Side-chain swaps in a nanobody against a DUF3795 protein

The starting design was a 114-residue nanobody modelled against a DUF3795 domain-containing protein from Candidatus Cloacimonas sp., with CDR2 supplying much of the interface. All structures and outcomes here are a structural model's predictions, plausible but unverified by experiment.

Target: MKKLISACGIDCSKCEAYIATINDDNDLRQKVAVEWSKRYQHQMSHAEINCNACQSEGIKFSWCAKCPIRACATAKGYRTCAECSDLPCDTNKFLYEVAPEALANLKELM

Starting nanobody: QVQLVESGGGLVQAEGSLRLSCLVSGDIPPPYVLGWYRQAPGKQREFVARIFFLFPIKYADSVRGRFTISKDNSKKTLYLQMGSLQPEDTAVYYCRLLSINSYWGQGTQVTVSS

The predicted pose of the binder on its target:
Amino acid sequence: MKKLISACGIDCSKCEAYIATINDDNDLRQKVAVEWSKRYQHQMSHAEINCNACQSEGIKFSWCAKCPIRACATAKGYRTCAECSDLPCDTNKFLYEVAPEALANLKELM
Amino acid sequence: QVQLVESGGGLVQAEGSLRLSCLVSGDIPPPYVLGWYRQAPGKQREFVARIFFLFPIKYADSVRGRFTISKDNSKKTLYLQMGSLQPEDTAVYYCRLLSINSYWGQGTQVTVSS
């Protein structure tokens, strides 16, 4: 599967919300809505499970739409933080504590 | 402005169960990571479990299968359901919110007697 690297380095091609969106797969949207509702104890409907990936011009899942890492990269005209000489920085370094593969993805783009 | 307040600790007999709660007050926009850590007497604070919505829930090997982390967004509360407790689970348990800044609660004592 071809990688689709977000601003912070997370691979959007592995996200089930993205996969459901590009395939217009309502059964998968329902699965994700049930799983994420249970995980976070917050009711989500399948209609909320839409994301065209971090750096696309399309709709983004609500949490990704509010992401300060994406906002910073966009404001600087970068597609990813791999273009930033300060990587990792105070804005994004917390993510690499819990998801070091995201930083590895960015380094592959450098 | 972000505060984390743990509750639910106490004394429990081995093989018992306990549920910890962490009330999260204040606004932090996603993405952020929520987790539990613990510190036994004379030891360094260690990871227990974390939630980050894009990734599977992660547990320390020592608690996998016995502990369950969950969150209720409407109550702004993070939970740790602890089962099959053993004396080695005795520790102060801390809630953590990790984003640009790292925030910790005050901790809640869990003591497991034999």

With each chain numbered sequentially, binder F53 sat among target W36, Y40 and W63, while its neighbours F52, L54 and F55 covered target I10, L95, V98 and A99. CDR1 met target W63 and C67, and the framework ran alongside target Q41. In CDR3, R96 formed a salt bridge with target E97.

Round 1 combined P31->M, F55->L and I100->P, and predicted association was on par with the start. M31 reached target W63 as binder P30 let go of it, L55 lost target I10 and a backbone hydrogen bond to R39, and P100 only grazed the surface. The start remained the incumbent, the best design so far.

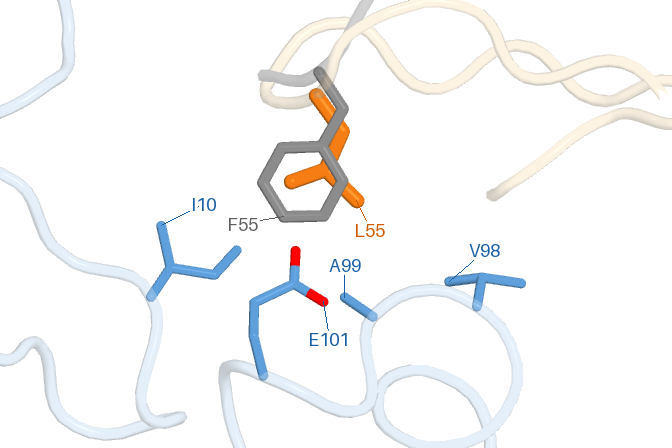
F55->L near target I10, V98 and A99, with the old side chain gray, the new one orange and target residues blue. These views use one predicted model apiece and draw its polar contacts as dashes; some don't hold up in repeat predictions, and the text doesn't count them.

With P31->Y, V33->W and F55->I in round 2, the nanobody was predicted to bind worse. The original residues had touched target C67, V98 and the I10/A99 patch, respectively. Two bulky rings may have crowded CDR1, but the variant had no reliable pose to confirm that.

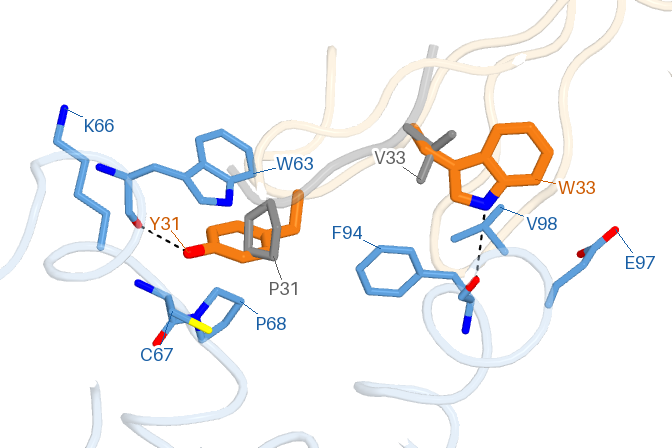
P31->Y and V33->W near target W63, C67, F94 and V98.

Round 3 tried P29->D, L54->M and I100->W, and the predicted outcome was a loss of affinity. P29 had made no steady contact, whereas L54 had rested on target I10 and I100 on target T91. The variant could not be placed with confidence, leaving the cause open.

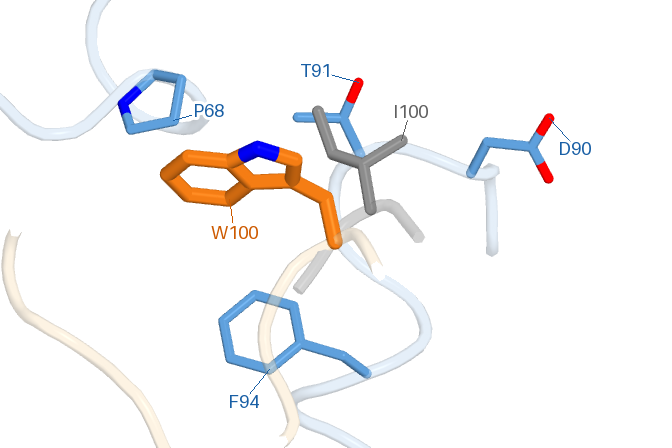
I100->W near target D90, T91 and F94.

For the binder carrying F53->H in round 4, modelled association was disfavored. No dependable pose emerged, but a smaller, more polar ring would presumably be a poorer partner for target W36, Y40 and W63.

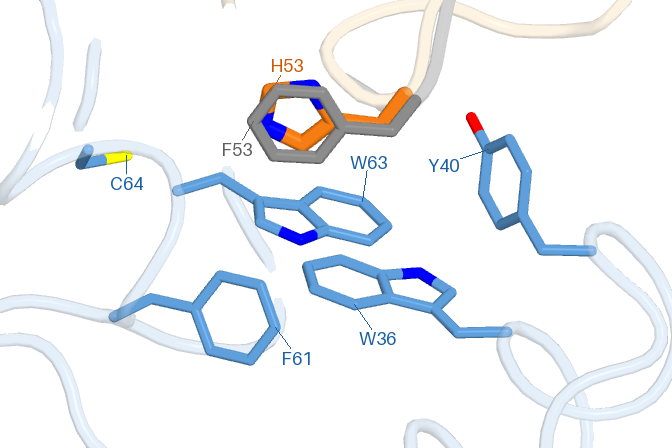
F53->H laid onto the earlier design's pose, among target W36, Y40 and W63.

As for I57->V in round 5, the nanobody was expected to bind about as well as before. Both side chains lay against target R39, so the extra methyl group seemed dispensable. The incumbent kept its isoleucine.

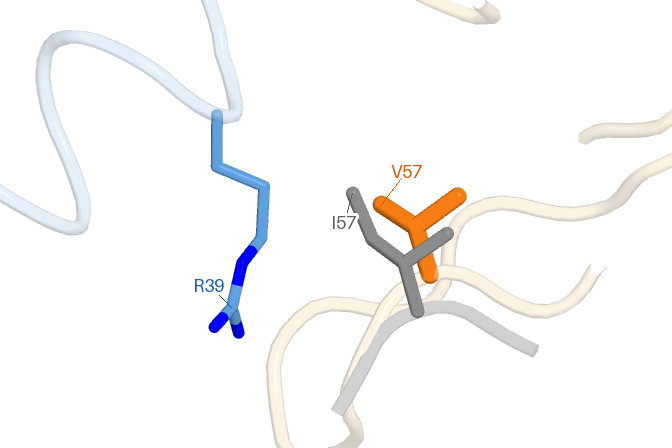
I57->V beside target R39.

Round 6, F52->I, brought a predicted loss of affinity. The phenylalanine had lain across target L95 and V98. A shorter, branched side chain may not span that greasy surface, though the variant's placement was too uncertain to tell.

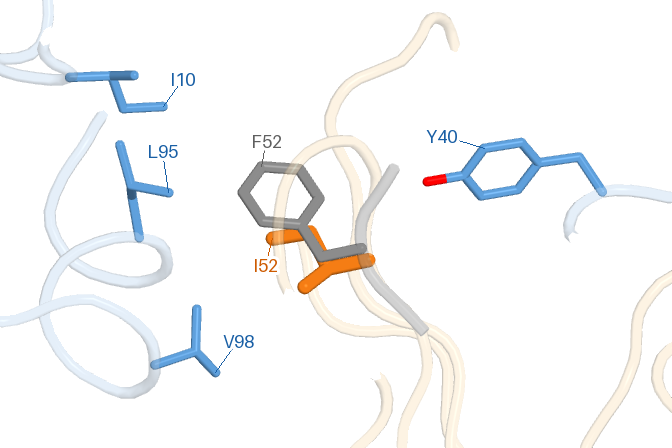
F52->I near target L95 and V98.

Round 7 combined L54->P, F55->L and I100->P, and computed association was favored over the incumbent. P54 and L55 both touched target I10, while P100 and P31 met target F94. Binder F53 gained target C64 but lost a backbone hydrogen bond to Y40. Proline may have helped shape CDR2, since the other two swaps had appeared in round 1 without a gain, but it was never tested alone. All three were carried forward.

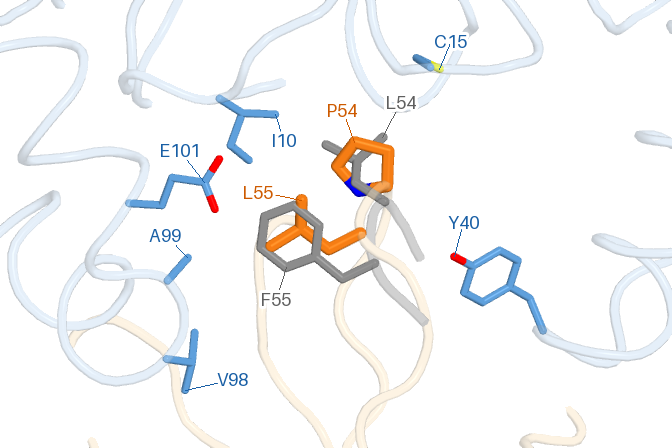
L54->P and F55->L near target I10, C15 and A99.

With F53->H on this new background in round 8, the binder was again predicted to bind worse. The phenyl ring had been enclosed by target W36, Y40, F61, W63 and C64. No trustworthy pose resulted, but burying polar nitrogens there would probably be costly.

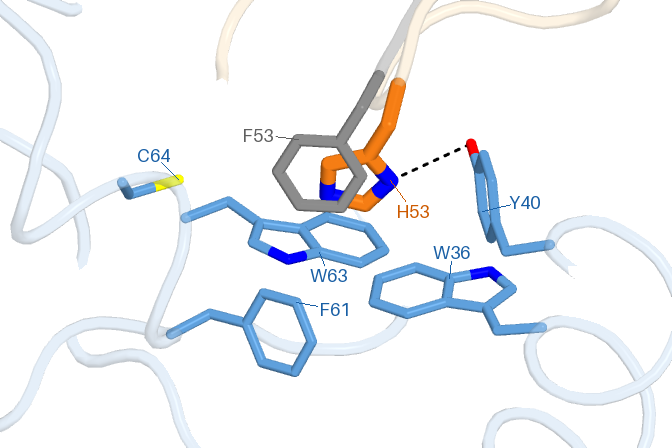
F53->H among target W36, Y40, F61, W63 and C64.

Round 9 paired P31->V with P100->I, for a large predicted gain of affinity. Where P31 had touched target C67, P68 and F94, valine traded C67 for I69, suggesting a better seat on that nonpolar patch. The restored I100 only brushed target D90, T91 and F94, while binder I51 and S70 picked up target R39. Both swaps entered the incumbent, their contributions unseparated.

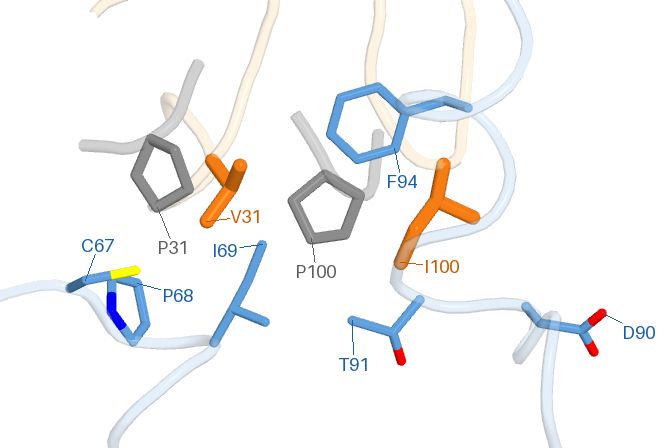
P31->V and P100->I near target P68, I69, T91 and F94.

For I51->K with I57->V in round 10, modelled association was strongly disfavored. Both isoleucines had leaned on target R39. K51 hydrogen-bonded to its backbone instead, V57 lost steady contact, and binder K71 lost its main-chain bond to that arginine. Since I57->V had been neutral on the earlier background, lysine was the likelier culprit.

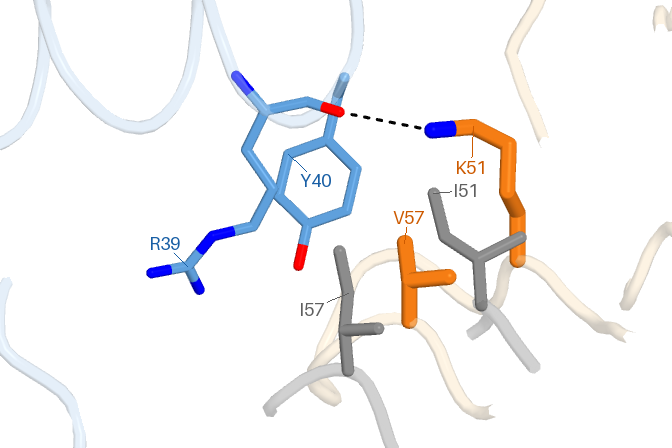
I51->K and I57->V beside target R39 and Y40.

With F53->L and L98->M in round 11, the nanobody was expected to bind far worse. L53 lost target F61 and C64, the pose shifted, and binder V31 left target F94. M98 spread from target F94 onto E97 and V98, which apparently could not offset a less well filled aromatic pocket.

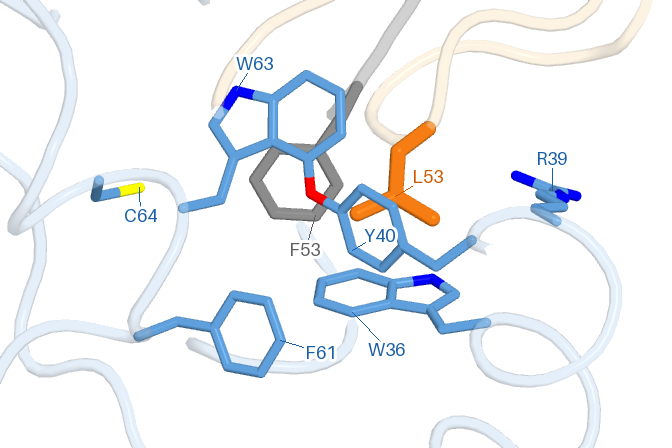
F53->L among target W36, R39, Y40 and W63.

Round 12 tried F53->I, L98->M and S99->G, and the prediction was a large loss of affinity. I53 likewise fell short of target F61 and C64. M98 added target V98, and position 99 skimmed target F94 before and after. The pocket was again the natural suspect, although three residues had changed.

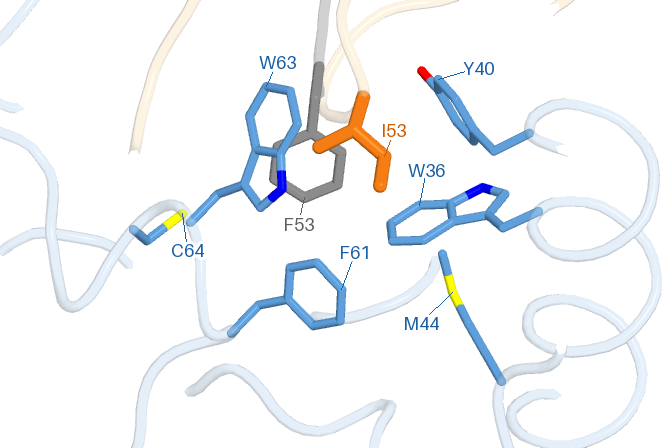
F53->I among target W36, Y40, F61 and W63.

For the binder carrying R50->I in round 13, computed association was less favorable than the incumbent's. Isoleucine still touched target V98 but could not donate arginine's hydrogen bond to its backbone. Binder K58 took over that bond, seemingly without making up the difference.

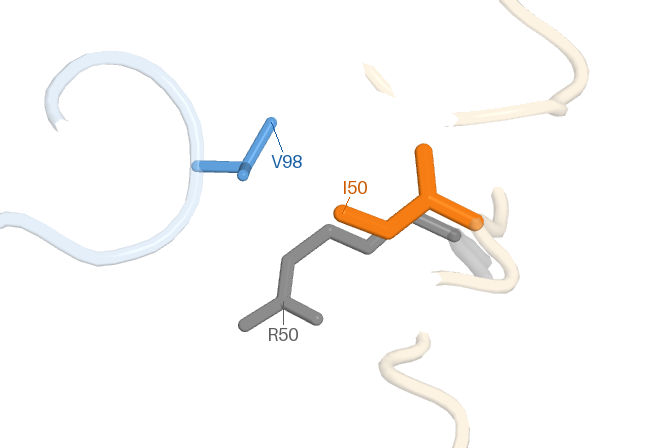
R50->I beside target V98.

As for F53->I with S99->G in round 14, the binder ended up far worse in predicted binding. I53 kept only target W36 and Y40, G99 still hardly met target F94, and binder R50 lost its hydrogen bond to target V98. A large loss thus arose without L98->M, though glycine's flexibility could have contributed.

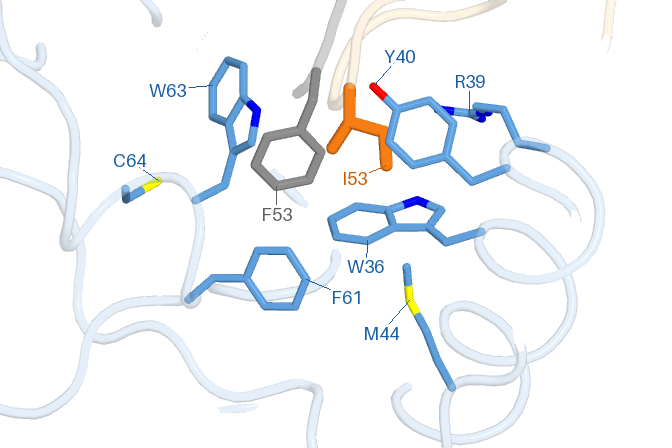
F53->I near target W36, R39, Y40 and W63.

Round 15 paired P54->I with L98->R, and predicted affinity fell sharply. P54 had rested on target I10, and L98 on target F94. Loosening CDR2 or putting a charge on a nonpolar patch could each have hurt, but there was no credible pose to inspect.

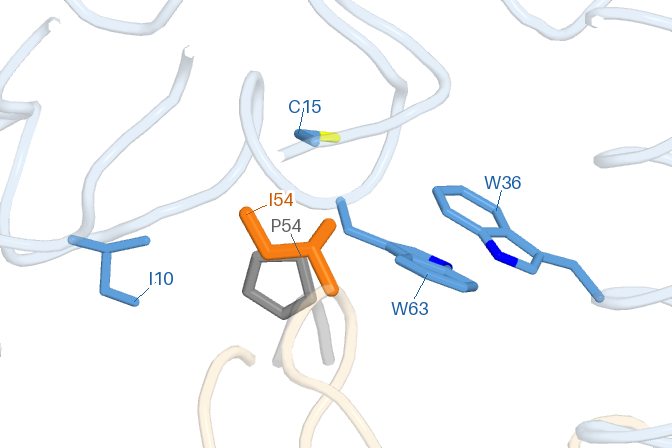
P54->I near target I10, C15, W36 and W63.

With F53->M in round 16, modelled association was disfavored. Methionine retained target W36, Y40, F61 and W63 and gained a backbone hydrogen bond to Y40, but lost C64. Hydrophobicity alone seemed insufficient here, perhaps because a rigid, flat ring fits aromatic walls better than a flexible chain does.

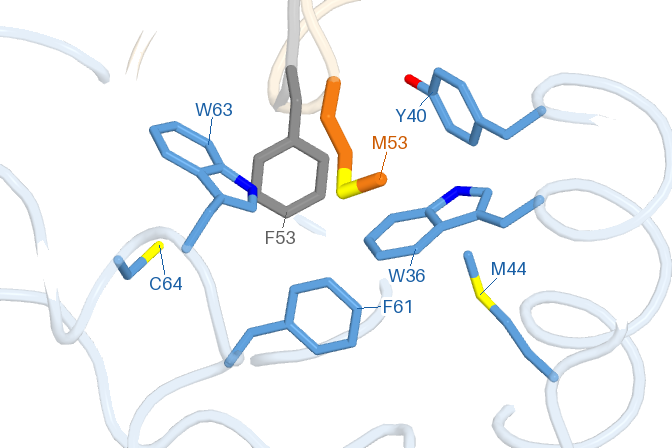
F53->M among target W36, Y40, F61, W63 and C64.

As for V31->M in round 17, the nanobody was predicted to bind better. Methionine touched the same target residues, P68, I69 and F94, so its partners alone did not explain the gain. Elsewhere, binder F52, L55 and L98 gained target F94, A99 and E97, respectively, suggesting a subtle settling of the interface. The swap was kept.

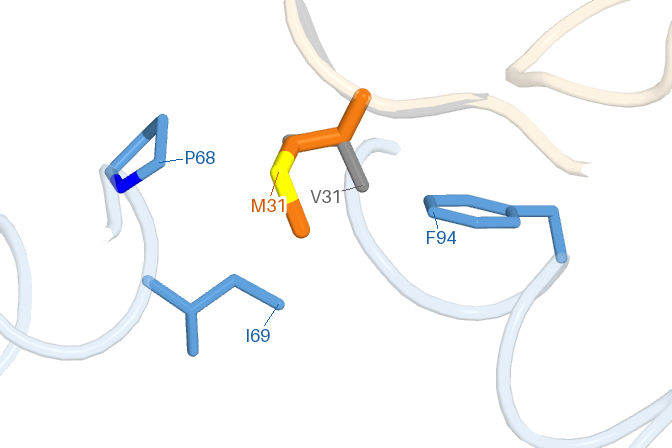
V31->M against target P68, I69 and F94.

Round 18, M31->P, gave a large predicted loss of affinity. Proline touched target C67 and P68 but gave up I69 and F94, and binder F52 also left target F94. This single swap supported the idea that replacing proline had mattered in round 9.

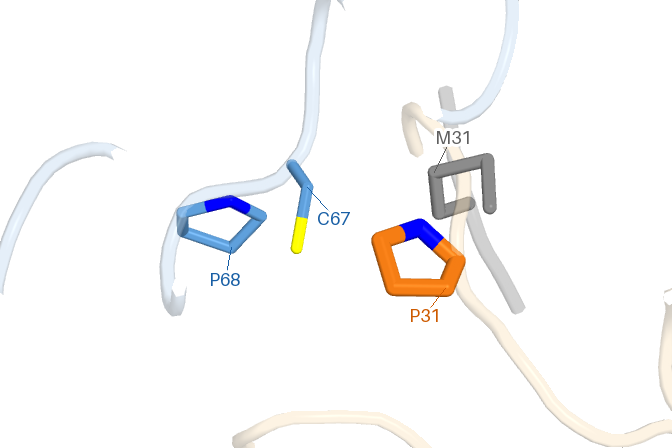
M31->P near target C67 and P68, with the old binder laid onto the new pose.

The best design overall came from round 17 and differed from the start by P31->M, L54->P and F55->L. Its interface was modelled with confidence, and its predicted binding was far better than the start's.

Final nanobody: QVQLVESGGGLVQAEGSLRLSCLVSGDIPPMYVLGWYRQAPGKQREFVARIFFPLPIKYADSVRGRFTISKDNSKKTLYLQMGSLQPEDTAVYYCRLLSINSYWGQGTQVTVSS

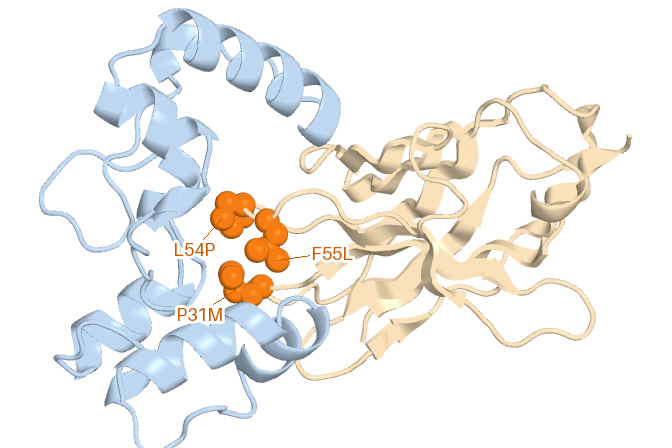
The whole final complex, with the target pale blue, the binder pale orange and side chains that differ from the start as orange spheres.

The predictions favored a largely hydrophobic binder face built around F53, seated among target W36, Y40, F61, W63 and C64, with a second phenylalanine at 52 over target F94 and L95. At binder position 31 they favored a nonpolar side chain reaching target I69 and F94, methionine above valine, at least with P54 and L55 covering target I10. Around that core, the preferred design kept I51 against target R39 and Y40 and L98 against target F94. Its polar anchors were R50 to the backbone of target V98, the K71 main chain to target R39 and Q41, and R96 to target E97, although the last two were never varied. The predictions argued against replacing either phenylalanine, removing R50 or returning proline to 31. Less certainly, because these came with other swaps, they also disfavored positive charge at 51 or 98 and bulky aromatics in CDR1.